Q: The target is a META domain-containing protein from Rhodobacterales, possibly just one domain of it, and the binder is a 63-residue minibinder.

Target sequence: MPMRALIALLLISGCMRDETVSAYGAADVTWRLQELNGTAVSAPMTLEFLEGGALRGDAPCNQFNGLNTAPYPWFEVTQLILTERACPNLGAEVEFLSALQSMQQSEIAGATLILRHEDGREMVFSAGD

Starting binder: SLEEEERGVEAAIESLIEKIIELIIEEGPDHMSPSTRENISILLTQIKRLEKMLERIRRRMAQ

Modelled complex:
């Protein structure tokens, strides 16, 4: 194998560094929503960050997957895909997913993840199992 | 039951429509901020998802 081909492979690897919130402490954690816009939530809702900017979670009725490729501390959910179940908590699910899709910034502070919108809306998650 | 699922989805759609109307009324259509327009767009996308879900439920009820 020529030396230039080996060097090119190494450079490509270095250019694929994860700069999302997952590289700053969010990975390998199940984040549980505690507050939505200052109001405590009653239904379990979760968010996990995976490789390649992937994210997934549980809403009250459905499971979802999506992408966040924005570099930390920015945040942007794209390509949101859900299962299609109806259940009594569908209203809370719509509020959760609508809020999640609107958030523009993220902050990791130990066991707390905060997502924020420029107008002051926010989602507060805690680390959990 | 499919009937309970249908009513639940219908109620969620109605609630979203009411929320959109409230946002428009609160700021006025001529003074609406870019962030409120974006929020309305997100809610409309949710309504489209719920309408697809409702259509699927109704097809299953007709079988």
């Amino acid at each position: 194998m020529p030396m230039r081909a080996l060097i090119a492979l190494l450079l490509i690897s270095g250019c694929m560094r994860d700069e999302t919130v997952s590289a700053y402490g969010a990975a390998d954690v199940t984040w549980r929503l505690q507050e939505l816009n200052g109001t405590a939530v009653s239904a379990p809702m979760t968010l996990e960050f995976l490789e390649g900017g992937a994210l997934r979670g549980d809403a009250p009725c459905n499971q979802f997957n999506g992408l966040n490729t924005a570099p930390y501390p920015w945040f942007e959910v794209t390509q949101l895909i859900l299962t299609e179940r109806a259940c009594p908590n569908l209203g809370a699910e719509v509020e959760f997913l609508s809020a999640l899709q609107s958030m523009q910034q993220s902050e990791i502070a130990g066991a707390t993840l905060i997502l924020r919108h420029e107008d002051g809306r926010e989602m507060v998650f805690s680390a959990g199992d | 039951s499919l009937e309970e699922e249908e009513r639940g989805v219908e109620a969620a759609i109605e609630s979203l429509i009411e929320k959109i109307i409230e946002l428009i009324i609160e700021e006025g259509p001529d003074h609406m901020s870019p962030s409120t327009r974006e929020n309305i767009s997100i809610l409309l996308t949710q309504i489209k998802r719920l309408e697809k879900m409702l259509e699927r439920i109704r097809r299953r009820m007709a079988q």

Where do they meet?

A: The site includes a helical stretch of the target, from L90 to S102, and nearby loop residues such as L82, E84 and A86. The binder faces it with helices 1 and 2. None of these binders has been made or tested, so all structures and binding effects are predictions. Each mutant is built on, and compared with, the best design so far, called the reference.

Q: Does V9F improve, impair or maintain binding?

A: It likely impairs it. V9, on binder helix 1, rests against target L90. With phenylalanine there, the binder cannot be reliably placed on the target, which suggests that the ring is too bulky for the space valine fills. V9 stays.

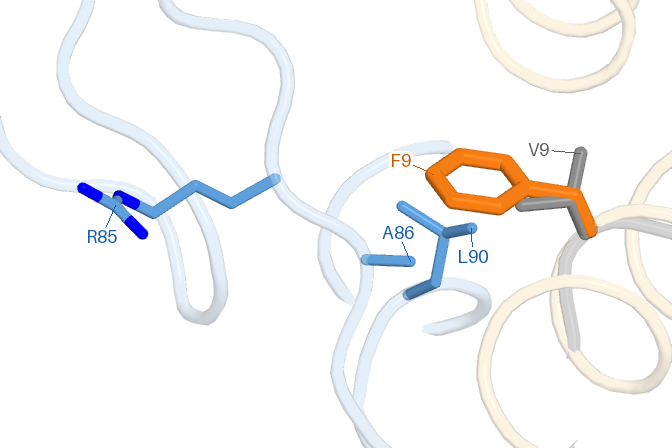
V9F is overlaid on the reference pose, with the old side chain gray, the new one orange, and target R85, A86 and L90 blue. Each close-up shows one of several predicted models, with close polar atoms joined by dashes; only those that persist from model to model count as bonds in the text.

Q: Would R49K+R56K compromise the binder's hold?

A: Yes, the predicted hold loosens. On binder helix 2, R49 lies against target L82 and forms a salt bridge with E93, while binder R56 pairs with target E84. The mutant has no dependable pose. Lysine keeps the charge, so arginine's reach or its broad hydrogen-bonding tip may matter, though neither replacement can be blamed alone.

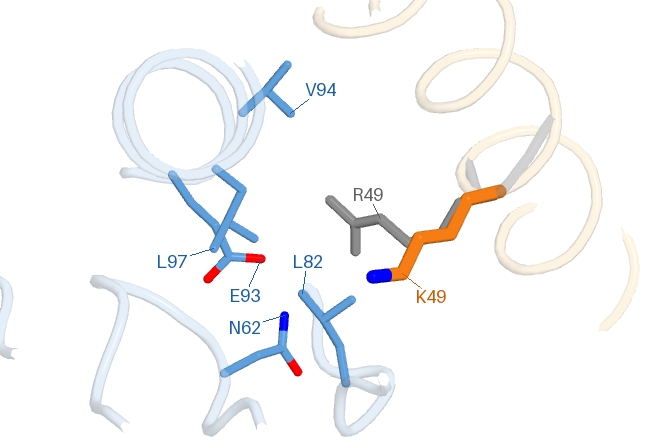
R49K is overlaid on the reference pose near target L82, E93 and L97.

Q: Does R49W leave binding unchanged?

A: No, predicted binding goes down. Tryptophan could in principle cover target L82, but it has no charge to offer E93, and its rigid rings may fit poorly. That is an inference, since the mutant's placement is uncertain. The starting design remains the reference.

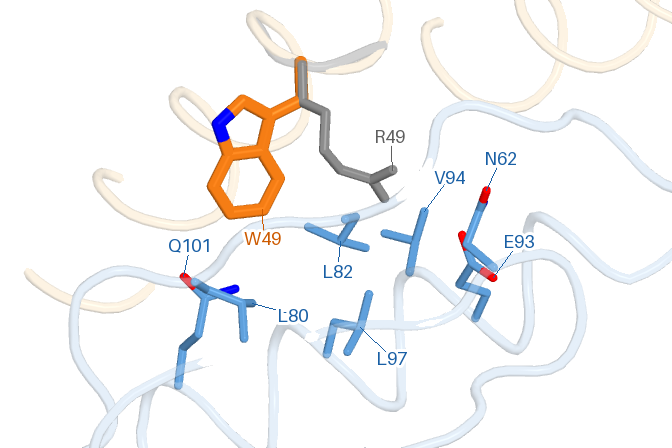
R49W is superimposed on the reference pose beside target L80, L82 and E93.

Q: Does R49K+R56V weaken or strengthen the grip?

A: It is expected to weaken it, and no convincing complex emerges. Valine at binder position 56 cannot form the salt bridge to target E84, and lysine at 49 may reach L82 and E93 less well. The two effects cannot be separated, and both arginines stay.

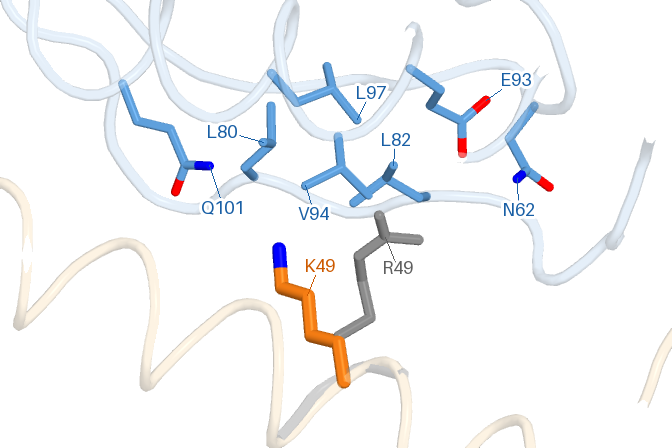
R49K is laid onto the reference pose among target L82, E93, V94 and L97.

Q: Does the N39E mutant bind more poorly than the reference, or at least as well?

A: It is predicted to bind more strongly. N39, on binder helix 2, only grazes target R121, whereas glutamate forms a salt bridge with it. Binder Q46 also gains a hydrogen bond to the backbone of target V94. Pairing opposite charges plausibly explains the gain, and N39E joins the reference.

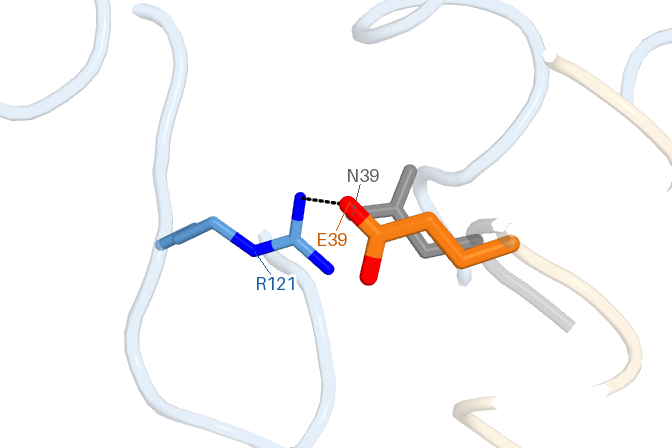
N39E is shown with target R121.

Q: Is binding preserved in the I42E mutant?

A: No, it is sharply reduced in the prediction. I42, on binder helix 2, sits against S98, Q101 and S102 of the target helix, and glutamate leaves no trustworthy pose. Although those neighbors are polar, burying a charge against them probably costs more in lost hydration than it returns. I42 is kept.

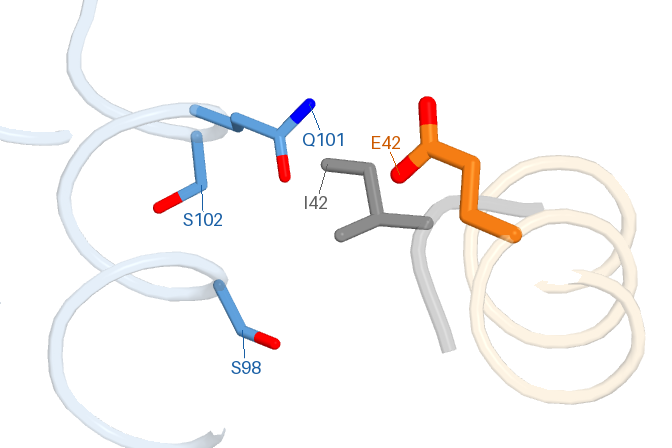
I42E is shown with target S98, Q101 and S102.

Q: Is Q46F likely to improve, impair or maintain binding?

A: It likely improves it. Q46, on binder helix 2, hydrogen-bonds to target S98 and the backbone of V94. Phenylalanine instead lies across V94, L97 and S98. Covering this largely nonpolar patch apparently outweighs the lost bonds, even though binder R49 also loses its salt bridge to target E93 and binder E39 comes near the like charge of target D119. Q46F is carried forward.

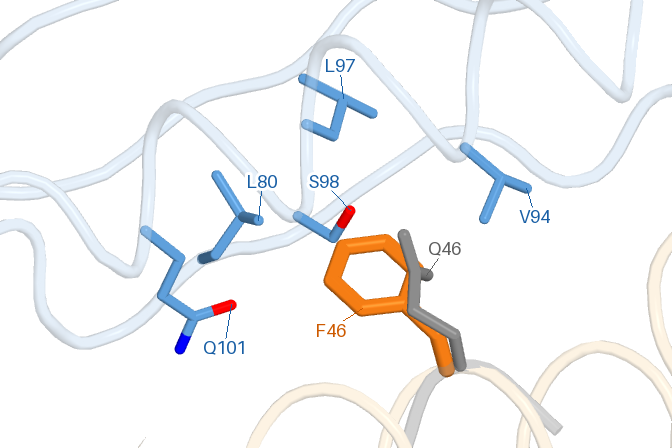
Q46F is shown with target V94, L97 and S98.

Q: Would L43I compromise the hold on the target?

A: Yes, it is expected to. L43, on binder helix 2, just brushes target S98, and isoleucine makes no lasting contact, although binder A12 gains one with target L90. These contacts do little to explain the loss. Isoleucine branches close to the backbone and may suit the helix less well. L43 stays.

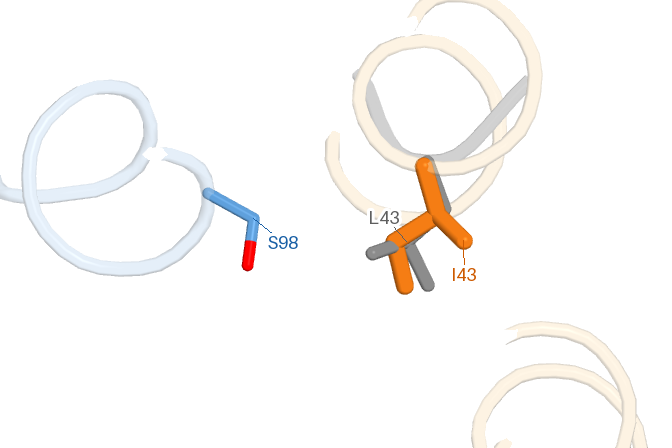
L43I is shown with target S98.

Q: Does S35R leave binding as it is?

A: No, computed binding falls steeply. S35, on binder helix 2, touches target E118 and hydrogen-bonds to it. Arginine trades that bond for a salt bridge and contacts both H117 and E118, which looks favorable and does not account for the drop. Perhaps only a small side chain lets this part of the helix sit properly. Serine is retained.

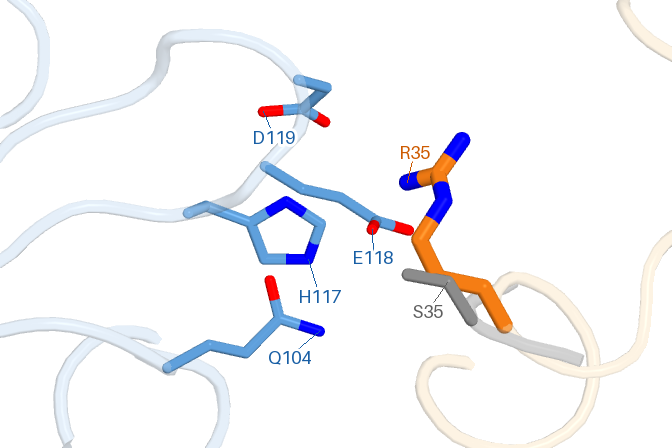
S35R is shown with target Q104, H117, E118 and D119.

Q: Does R49M strengthen or weaken the grip?

A: It weakens the modelled grip. In the current reference, binder R49 leans on target L82 and hydrogen-bonds to the backbone of L80. Methionine keeps the L82 contact but loses the bond, and a new one from binder R56 to the backbone of target E84 evidently does not compensate. Arginine's polar tip seems useful even without the E93 salt bridge, and R49 stays.

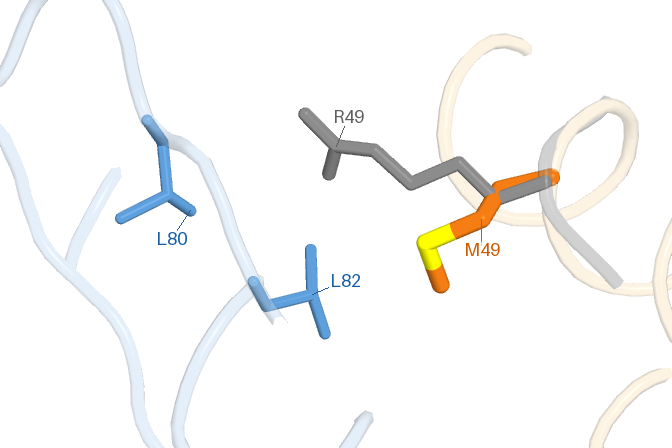
R49M is shown with target L80 and L82.

Q: Does the E5Q mutant bind more poorly than the reference, or at least as well?

A: It is predicted to bind more poorly. E5, on binder helix 1, touches target A86, and so does glutamine. The replacement removes a charge while keeping nearly the same shape, and the contacts offer no reason for the decline. The reference is unchanged.

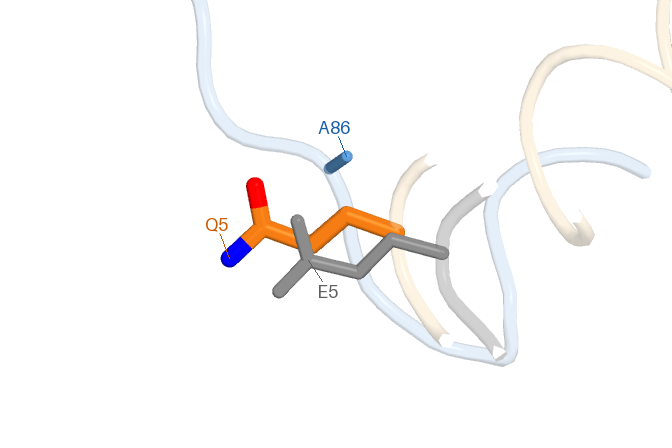
E5Q is shown with target A86.

Q: Is binding preserved with F46R?

A: No, predicted binding is greatly reduced. Binder F46 covers target V94, L97 and S98, and with arginine no reliable arrangement is found. A charged group is probably a poor match for this patch, consistent with phenylalanine also outperforming polar glutamine here. F46 stays.

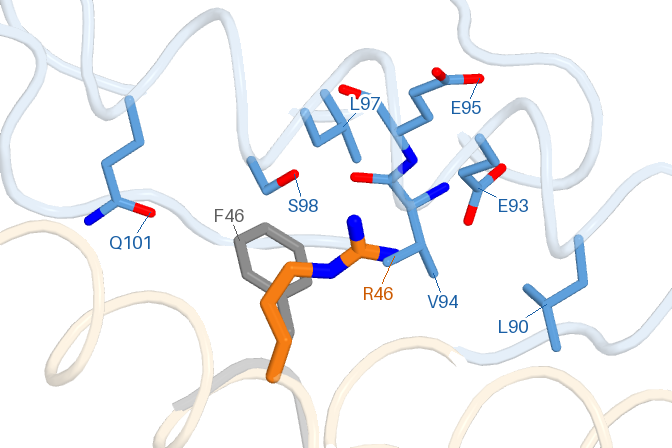
F46R is overlaid on the reference pose near target V94, L97 and S98.

Q: Would you expect L50E to improve, impair or maintain binding?

A: It likely impairs it severely. L50, on binder helix 2, nestles against target L90 and V94, while the mutant cannot be positioned with confidence. Those hydrocarbon side chains offer a carboxylate neither hydrogen bonds nor an opposite charge, so burying it there is presumably costly. The replacement is dropped.

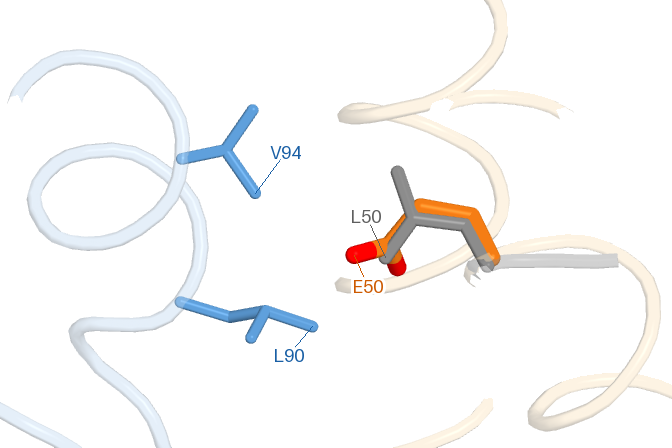
L50E is superimposed on the reference pose beside target L90 and V94.

Q: Would E39D compromise the hold?

A: That is unlikely, as the hold is predicted to tighten. Aspartate at binder position 39 keeps glutamate's salt bridge with target R121 and remains near the negative D119, but it also touches H117 and hydrogen-bonds to it. The shorter side chain seems to put the carboxylate where it can serve both partners. E39D enters the reference.

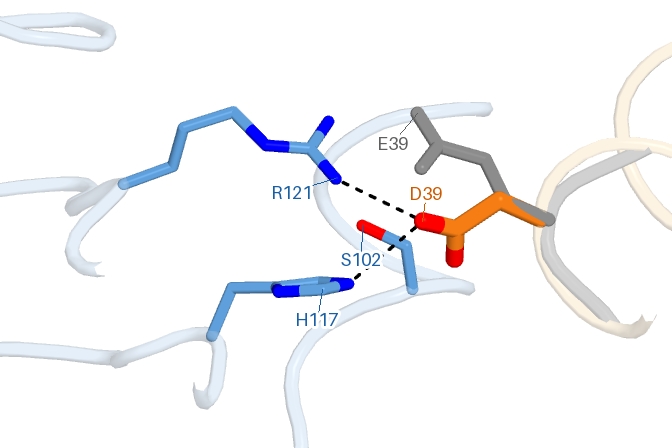
E39D is shown with target S102, H117 and R121.

Q: Does E5N+L50V leave binding unchanged?

A: No, predicted binding goes up by a large margin. Where binder E5 only touches target A86, asparagine hydrogen-bonds to the A86 backbone and contacts C87 as well. Valine at binder position 50 keeps leucine's contact with target L90 but gives up V94. Binder A12 now reaches V94, and binder M53 shifts from target A86 to L90. The shorter side chains may let the helices settle more snugly, but neither replacement appears alone, so the credit belongs to the pair. Both are carried forward.

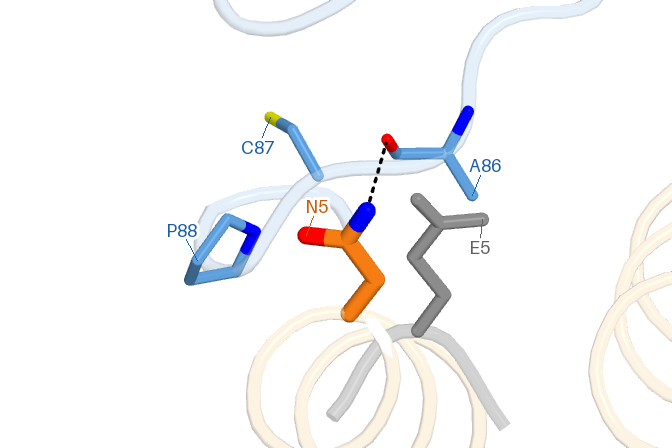
E5N is shown with target A86, C87 and P88.

Q: Does L16F weaken or strengthen the grip?

A: It is expected to weaken it greatly. L16, on binder helix 1, meets target V94, and the mutant yields no credible pose. Phenylalanine is also nonpolar, so the likely trouble is its larger, flatter shape crowding the interface. L16 is kept.

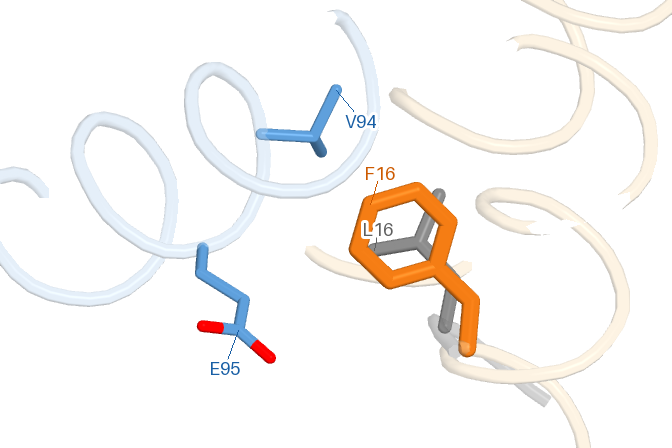
L16F is laid onto the reference pose near target V94 and E95.

Q: Which design is best overall?

A: It is the one carrying E5N+N39D+Q46F+L50V. It is predicted to bind far better than the starting design, and its interface is modelled with confidence.

Final binder: SLEENERGVEAAIESLIEKIIELIIEEGPDHMSPSTREDISILLTFIKRVEKMLERIRRRMAQ

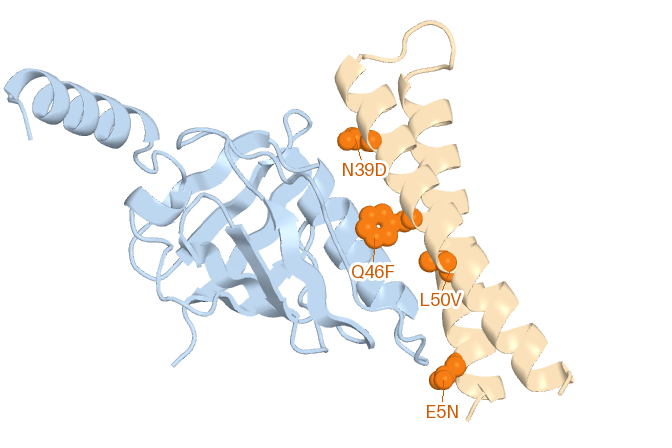
The final complex shows the target in pale blue and the binder in pale orange, with side chains that differ from the start as orange spheres.

Q: What does this target want from a binder?

A: The predictions favor a nonpolar center laid along the target helix. Binder V9, A12, L16, V50 and M53 gather around target L90 and V94, the ring of binder F46 covers V94, L97 and S98, and binder I42 lies against S98, Q101 and S102.

Around that center, they favor well-placed polar groups. A short acidic side chain at binder position 39 engages target H117 and R121, and serine at 35 hydrogen-bonds to target Q104 and E118. Asparagine at binder position 5 bonds to the backbone of target A86, though its benefit is seen only together with V50. Arginine is preferred at binder position 49, and binder R56 supplies a salt bridge to target E84, although its contribution is never isolated.

The predictions argue against glutamate at binder positions 42 and 50, arginine at 35 and 46, and phenylalanine at 9 and 16. Even the conservative E5Q and L43I are disfavored. Overall, they favor keeping charges out of the nonpolar center and matching each side chain's size to its place, with an aromatic ring at 46 and smaller aliphatic residues around it.